The target was a Roadblock/LAMTOR2 domain-containing protein from Streptomyces mobaraensis.

Target sequence: MNRMALPHRYATVPLTVLPARQAYARERIAGRQPAPGSSSTPGPGNPLCQGHTAMDKFSKVQELLDKSVEKVPELRRALVVGADGLLLFHSPADTHTDGEAQKRAAMASSLGSIVKQMAAAEGFGPVVQSLLEAENGVCLFGRIEHDTVIGLYASRGAEGDVAYELGVLLTALPELLVGDPRRLMISGAS

Starting minibinder sequence: SPDEPLNVTLHFEFFDVDGVPWVKIVIKEDGSDKEVTLTMSIESLIKFLDENEEFYADFEEIKELTKIDPKDLTFDQEVILTTDFVRIFLLLNN

All structures and effects described here were computed predictions, not experimental measurements.

## Trial 1: E4→H, E13→P, F89→Y

The binder changes E4→H, E13→P and F89→Y scored far below the starting design, which remained the parent sequence. E4 had grazed target P19, E13 had rested on target Y10, and binder F89 had lain against target F58 and L88. The variant could not be placed reliably. Proline may have disrupted the first strand, or the added hydroxyl may have suited the nonpolar patch poorly.

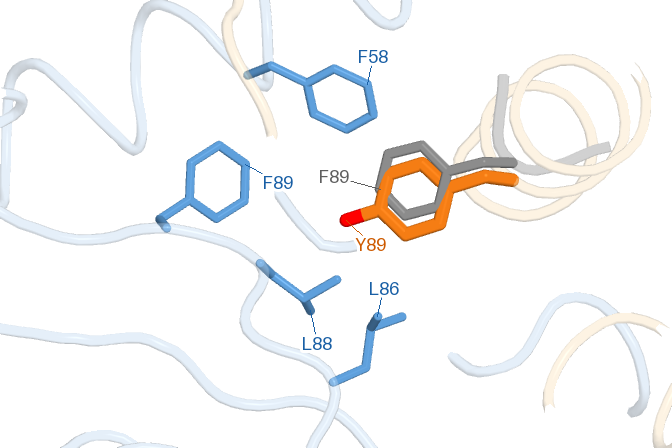
F89→Y is laid onto the parent pose near target F58, L86, L88 and F89, with the old side chain gray, the new one orange and target residues blue. Throughout, dashed lines are the polar contacts of just the one model drawn; the text goes by what most predictions agree on, which may be fewer bonds.

## Trial 2: F12→Y, L38→M, F75→Y

Together, F12→Y, L38→M and F75→Y were predicted to weaken binding. Y12 preserved the contacts with target A11 and V13, but M38 gave up target L88, and Y75 retained only A11 of the target stretch from H8 to A11. The binder shifted, and its D16 lost a salt bridge to target R3. Poorer packing was a plausible cause, though no single change could be blamed.

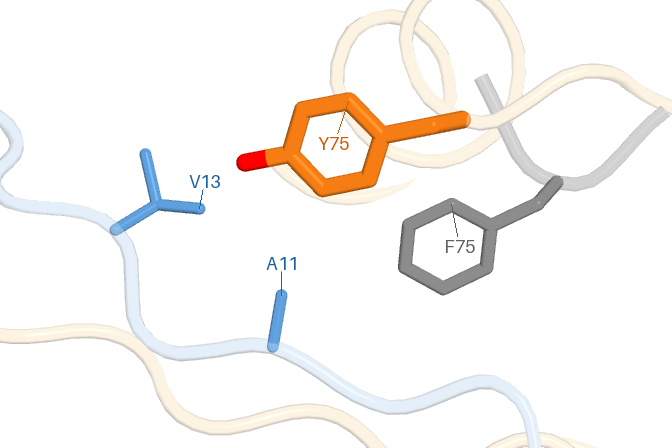
F75→Y is shown near target A11 and V13, with the old binder laid onto the new pose.

## Trial 3: F75→V

F75→V scored about level with the parent sequence and was not kept. The ring had spanned target H8 to A11, whereas valine reached only R9. Binder E13 and F15 gained contact with target H8, perhaps offsetting the loss.

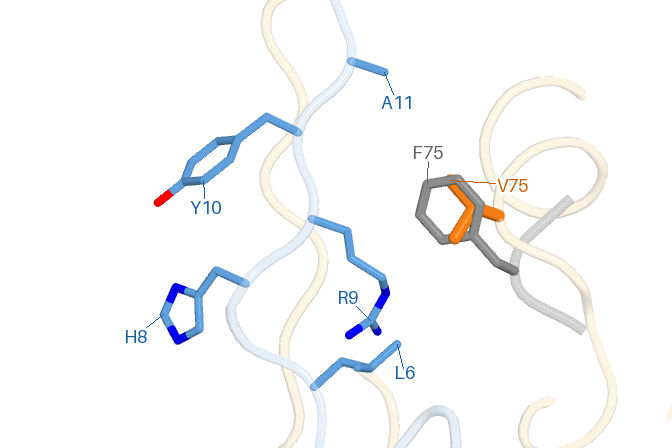
F75→V is shown beside target L6, H8, R9, Y10 and A11.

## Trial 4: E4→D, L38→K, T39→A

Combining E4→D, L38→K and T39→A was predicted to impair binding severely. In the parent's third strand, L38 had met target L88 and T39 had hydrogen-bonded to target H96, while E4 was peripheral. No dependable complex emerged. Placing a charged lysine against leucine was a likely cost, but was not tested alone.

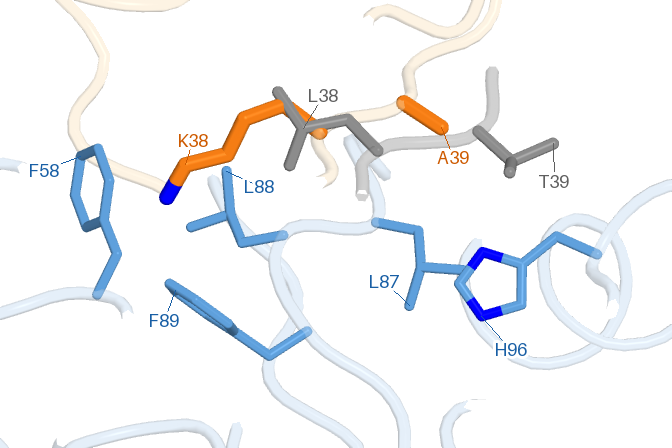
T39→A and L38→K are laid onto the parent pose near target F58, L87, L88, F89 and H96.

## Trial 5: E29→I, K34→R, T39→E

The variant with E29→I, K34→R and T39→E scored below the parent sequence. E29 and K34 had both touched target M55, with E29 near the like charge of target D56 and K34 forming a salt bridge to it. T39 had bonded to target H96. Any relief of repulsion was apparently outweighed, but the new pose was too uncertain to show how.

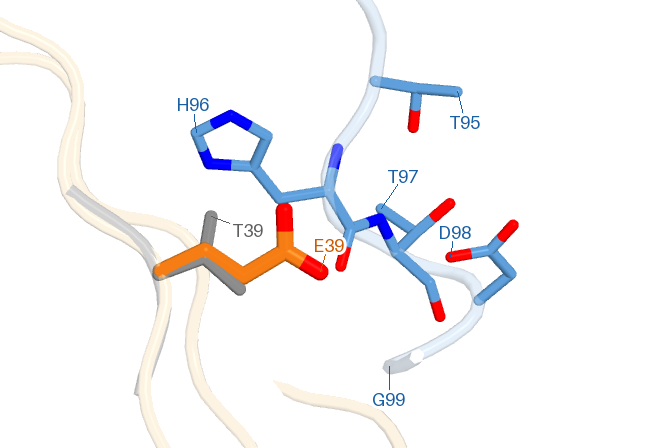
T39→E is laid onto the parent pose beside target T95 to G99.

## Trial 6: E4→D, F12→L, N93→E

E4→D, F12→L and N93→E left predicted binding essentially unchanged and were not retained. D4 stayed peripheral. L12 lost its contact with target V13 but held the backbone hydrogen bond to target A11, suggesting that strand pairing did not require a ring. E93 still touched target F58 and also reached target D180, where repulsion may have cancelled the added contact.

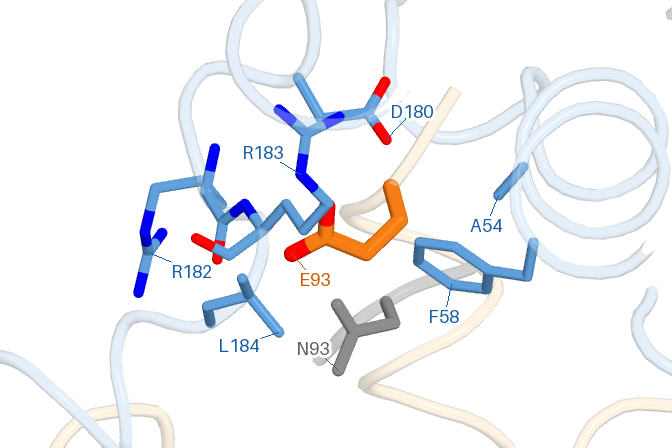
N93→E is shown with target residues including A54, F58 and D180.

## Trial 7: E4→V, D18→M, N93→Y

Introducing E4→V, D18→M and N93→Y was predicted to impair binding. V4 still grazed target P19 and Y93 still met target F58, but neutral methionine could not replace the salt bridge from D18 to target K103. The binder also shifted, taking its D16 and P21 away from target R3. The lost charge pairs may have accounted for the decline.

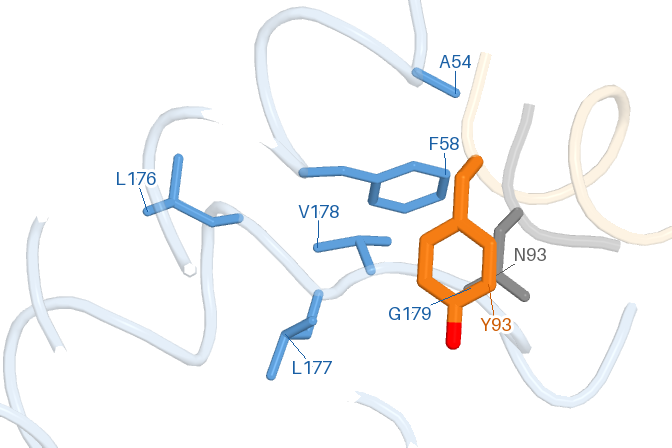
N93→Y is shown near target A54, F58 and L176 to G179.

## Trial 8: L6→Q, P21→L, L73→F

With L6→Q, P21→L and L73→F, the design scored far below the parent sequence. Binder L6 had paired its backbone with target V17 and leaned on target M55. P21 had contacted target R3, which L73 only brushed. The variant had no trustworthy placement, possibly because it lost a nonpolar contact or proline's restraint on the second strand.

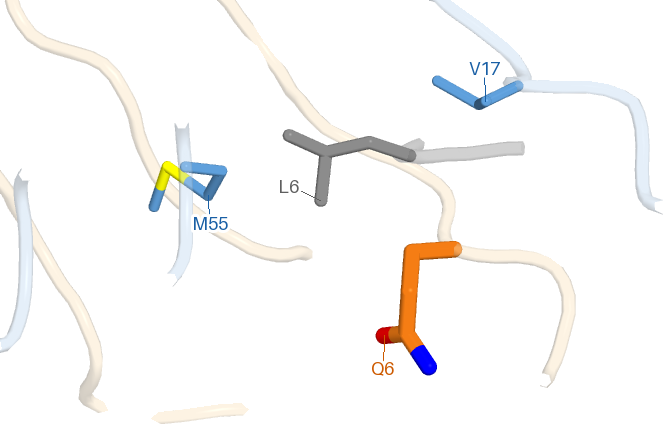
L6→Q is shown beside target V17 and M55.

## Trial 9: E13→I, V36→A, V86→E

E13→I, V36→A and V86→E were predicted to weaken binding greatly. E13 had contacted target Y10, V36 target M55 and F58, and V86 target L15. New contacts could not be assigned with confidence. Alanine offered less nonpolar surface and glutamate brought a charge beside leucine, so either might have spoiled the packing.

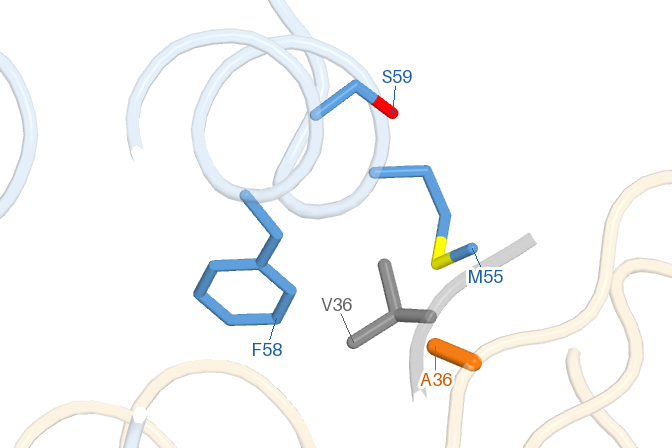
V36→A is laid onto the parent pose near target M55, F58 and S59.

## Trial 10: V8→L, F75→I, N93→F

The set V8→L, F75→I and N93→F scored much like the parent sequence and was not adopted. L8 kept target L15 and added M55, while F93 extended from target F58 to A54 and L177. I75 touched only target R9, and in the shifted pose binder L6 left target M55 for G51 and H52. Gains and losses appeared to balance.

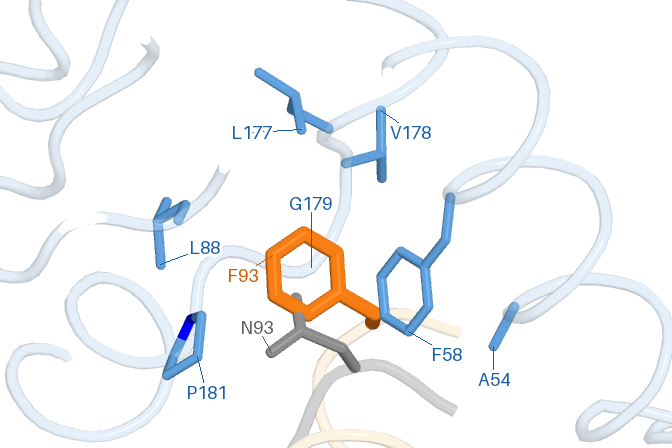
N93→F is shown among target residues including A54, F58, L88 and L177.

## Trial 11: L90→R

On its own, L90→R was predicted to impair binding severely. L90, in the binder's third helix, had nestled against target V17 and F58, and the variant gave no reliable complex. This nonpolar site probably could not accommodate a long, charged side chain that needs water or polar partners.

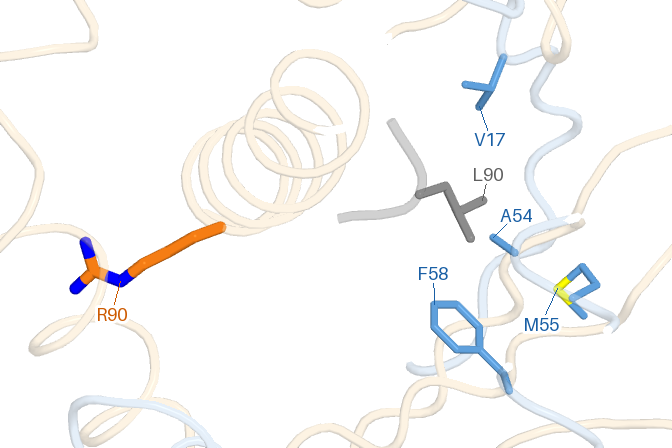
L90→R is laid onto the parent pose near target V17, A54, M55 and F58.

## Trial 12: V17→T

The binder change V17→T made little difference to predicted binding and was not carried forward. Threonine, similar to valine in shape, kept the contact with target G99 and added target D98. This end of the first strand seemed to tolerate a hydroxyl without profiting from it.

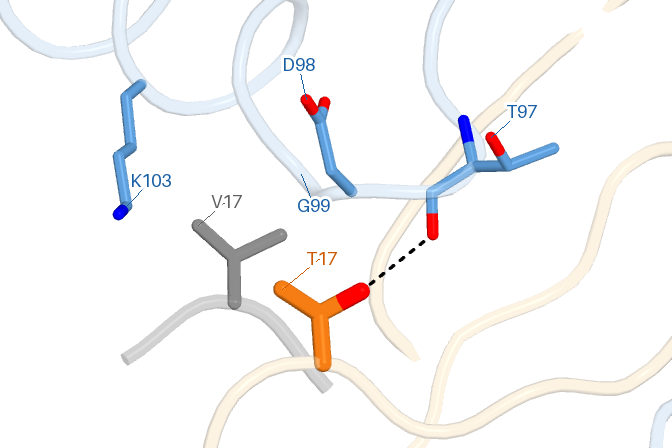
V17→T is shown near target T97, D98, G99 and K103.

## Trial 13: P70→D

P70→D scored far below the parent sequence. This loop proline had only skimmed target R3, and the variant could not be positioned with confidence, so the contacts did not explain the result. Proline's restricted backbone may have helped shape the loop leading to the third helix.

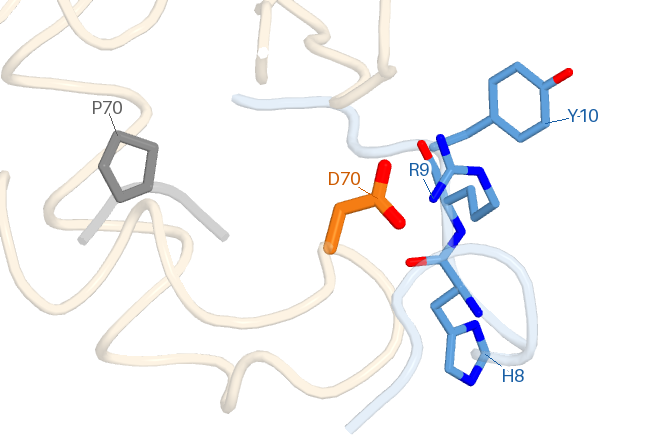
P70→D is laid onto the parent pose near target H8, R9 and Y10.

## Trial 14: P70→E

P70→E was predicted to weaken binding sharply. Again, a residue with only a faint contact to target R3 was replaced and no dependable pose remained. The similar result with acids of both lengths suggested either a structural need for proline or an intolerance of negative charge here.

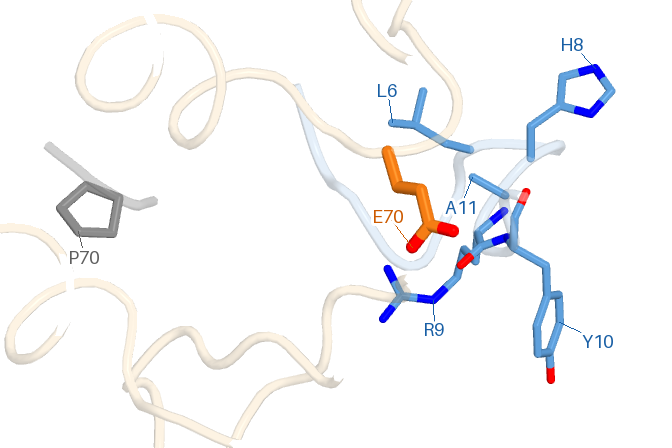
P70→E is laid onto the parent pose near target L6 and H8 to A11.

## Trial 15: W22→N

W22→N was predicted to improve binding, and the variant became the parent sequence. Tryptophan in the second strand had pressed against target Q102, which asparagine only brushed, while binder K24 gained a contact with target T97. A smaller, polar side chain may have let the sheet settle more comfortably against this polar part of the target.

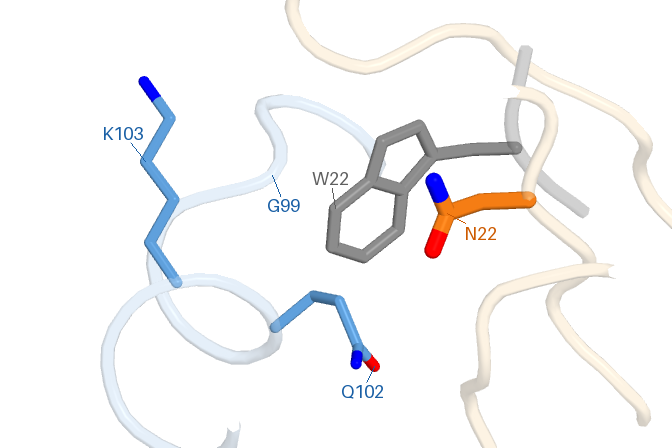
W22→N is shown beside target G99, Q102 and K103.

## Trial 16: E51→I

E51→I scored far below the new parent sequence. E51, in the first helix, had lain near the like charge of target D84, yet removing that apparent repulsion left no credible pose. The contacts offered no explanation. Glutamate may have supported the binder's own fold, as it suits a helix better than β-branched isoleucine often does.

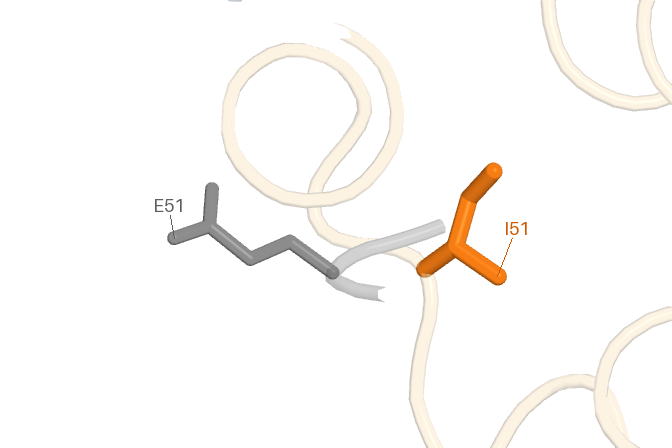
E51→I is shown with no target residue close enough to be drawn.

## Trial 17: K34→R, E35→R, E54→D

Making K34→R, E35→R and E54→D was predicted to weaken binding. R34 preserved the salt bridge to target D56 but lost lysine's contact with target M55. R35 only grazed target M55 and S59, and D54 lost a faint contact with target E27. Although binder V36 gained target F89, the reduced packing on M55 may have mattered more.

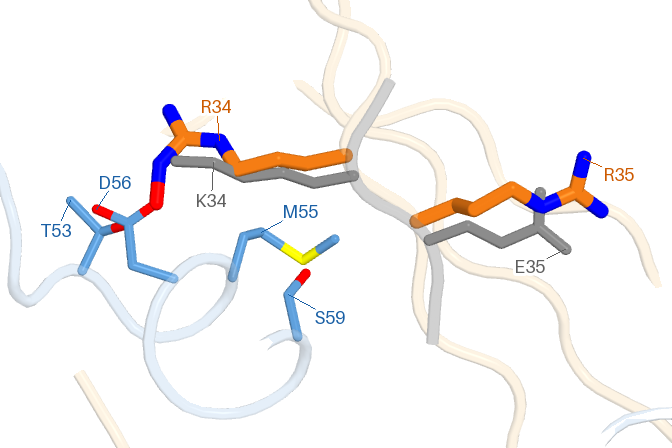
K34→R and E35→R are shown near target T53, M55, D56 and S59.

## Trial 18: E35→S, V36→L, T39→I

E35→S, V36→L and T39→I were predicted to strengthen binding greatly, and all were kept. Position 35 remained marginal, while L36 held target F58 and exchanged target M55 for target F89. In this parent, T39 had only brushed target L87, D94 and Q102. I39 formed a backbone hydrogen bond with target L87 and lay against L87, D98 and Q102. Binder F15 and K24 also moved from target T97 to D98. Larger nonpolar side chains probably seated the third strand more closely, though the changes were not tested separately.

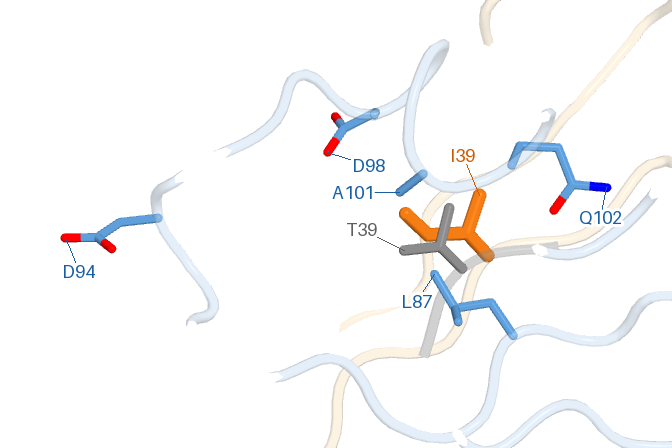
T39→I is shown among target L87, D94, D98, A101 and Q102.

## The resulting design

The best design carried W22→N, E35→S, V36→L and T39→I. It scored far above the start, and its interface was predicted with confidence.

Final sequence: SPDEPLNVTLHFEFFDVDGVPNVKIVIKEDGSDKSLTLIMSIESLIKFLDENEEFYADFEEIKELTKIDPKDLTFDQEVILTTDFVRIFLLLNN

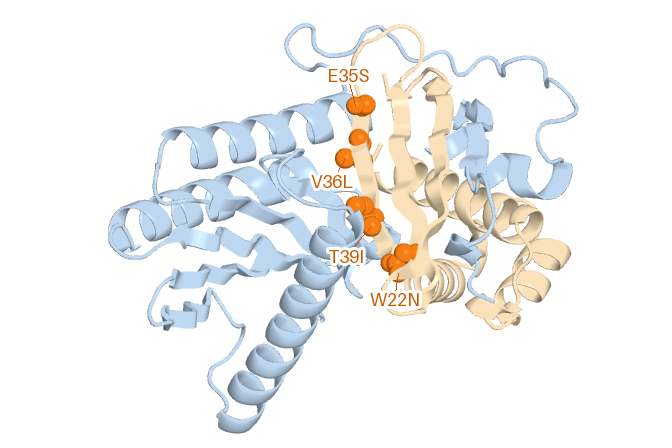
The whole final complex is shown with the target pale blue, the binder pale orange and the side chains that differ from the start as orange spheres.

## What the predictions favored

The predictions favored backbone pairing at two sites: binder L6 to F14 along target V17 to R9, and binder I39 with target L87. Nonpolar side chains accompanied both. Binder V8, L10, V86 and L90 covered the target's V13, L15 and V17, while binder L36, L38, M40 and F89 covered the patch formed by target F58, L86, L88 and F89. Leucine at 36 and isoleucine at 39 were favored in combination with serine at 35, and asparagine was preferred to tryptophan at 22.

Complementary charges surrounded this core. Binder D3, D18 and E78 paired with target R21, K103 and R3/R9, respectively, and binder K24, K34 and K47 with target D98, D56 and D84. Binder positions 12, 17, 75 and 93 tolerated some substitutions without gain.

The predictions most clearly disfavored arginine at 90, acids at 70 and isoleucine at 51, the latter two positions mattering despite little direct contact. Combined changes also argued, less conclusively, against proline within the paired first strand, polar or charged side chains at 6, 38 and 86, and loss of the acid at 18.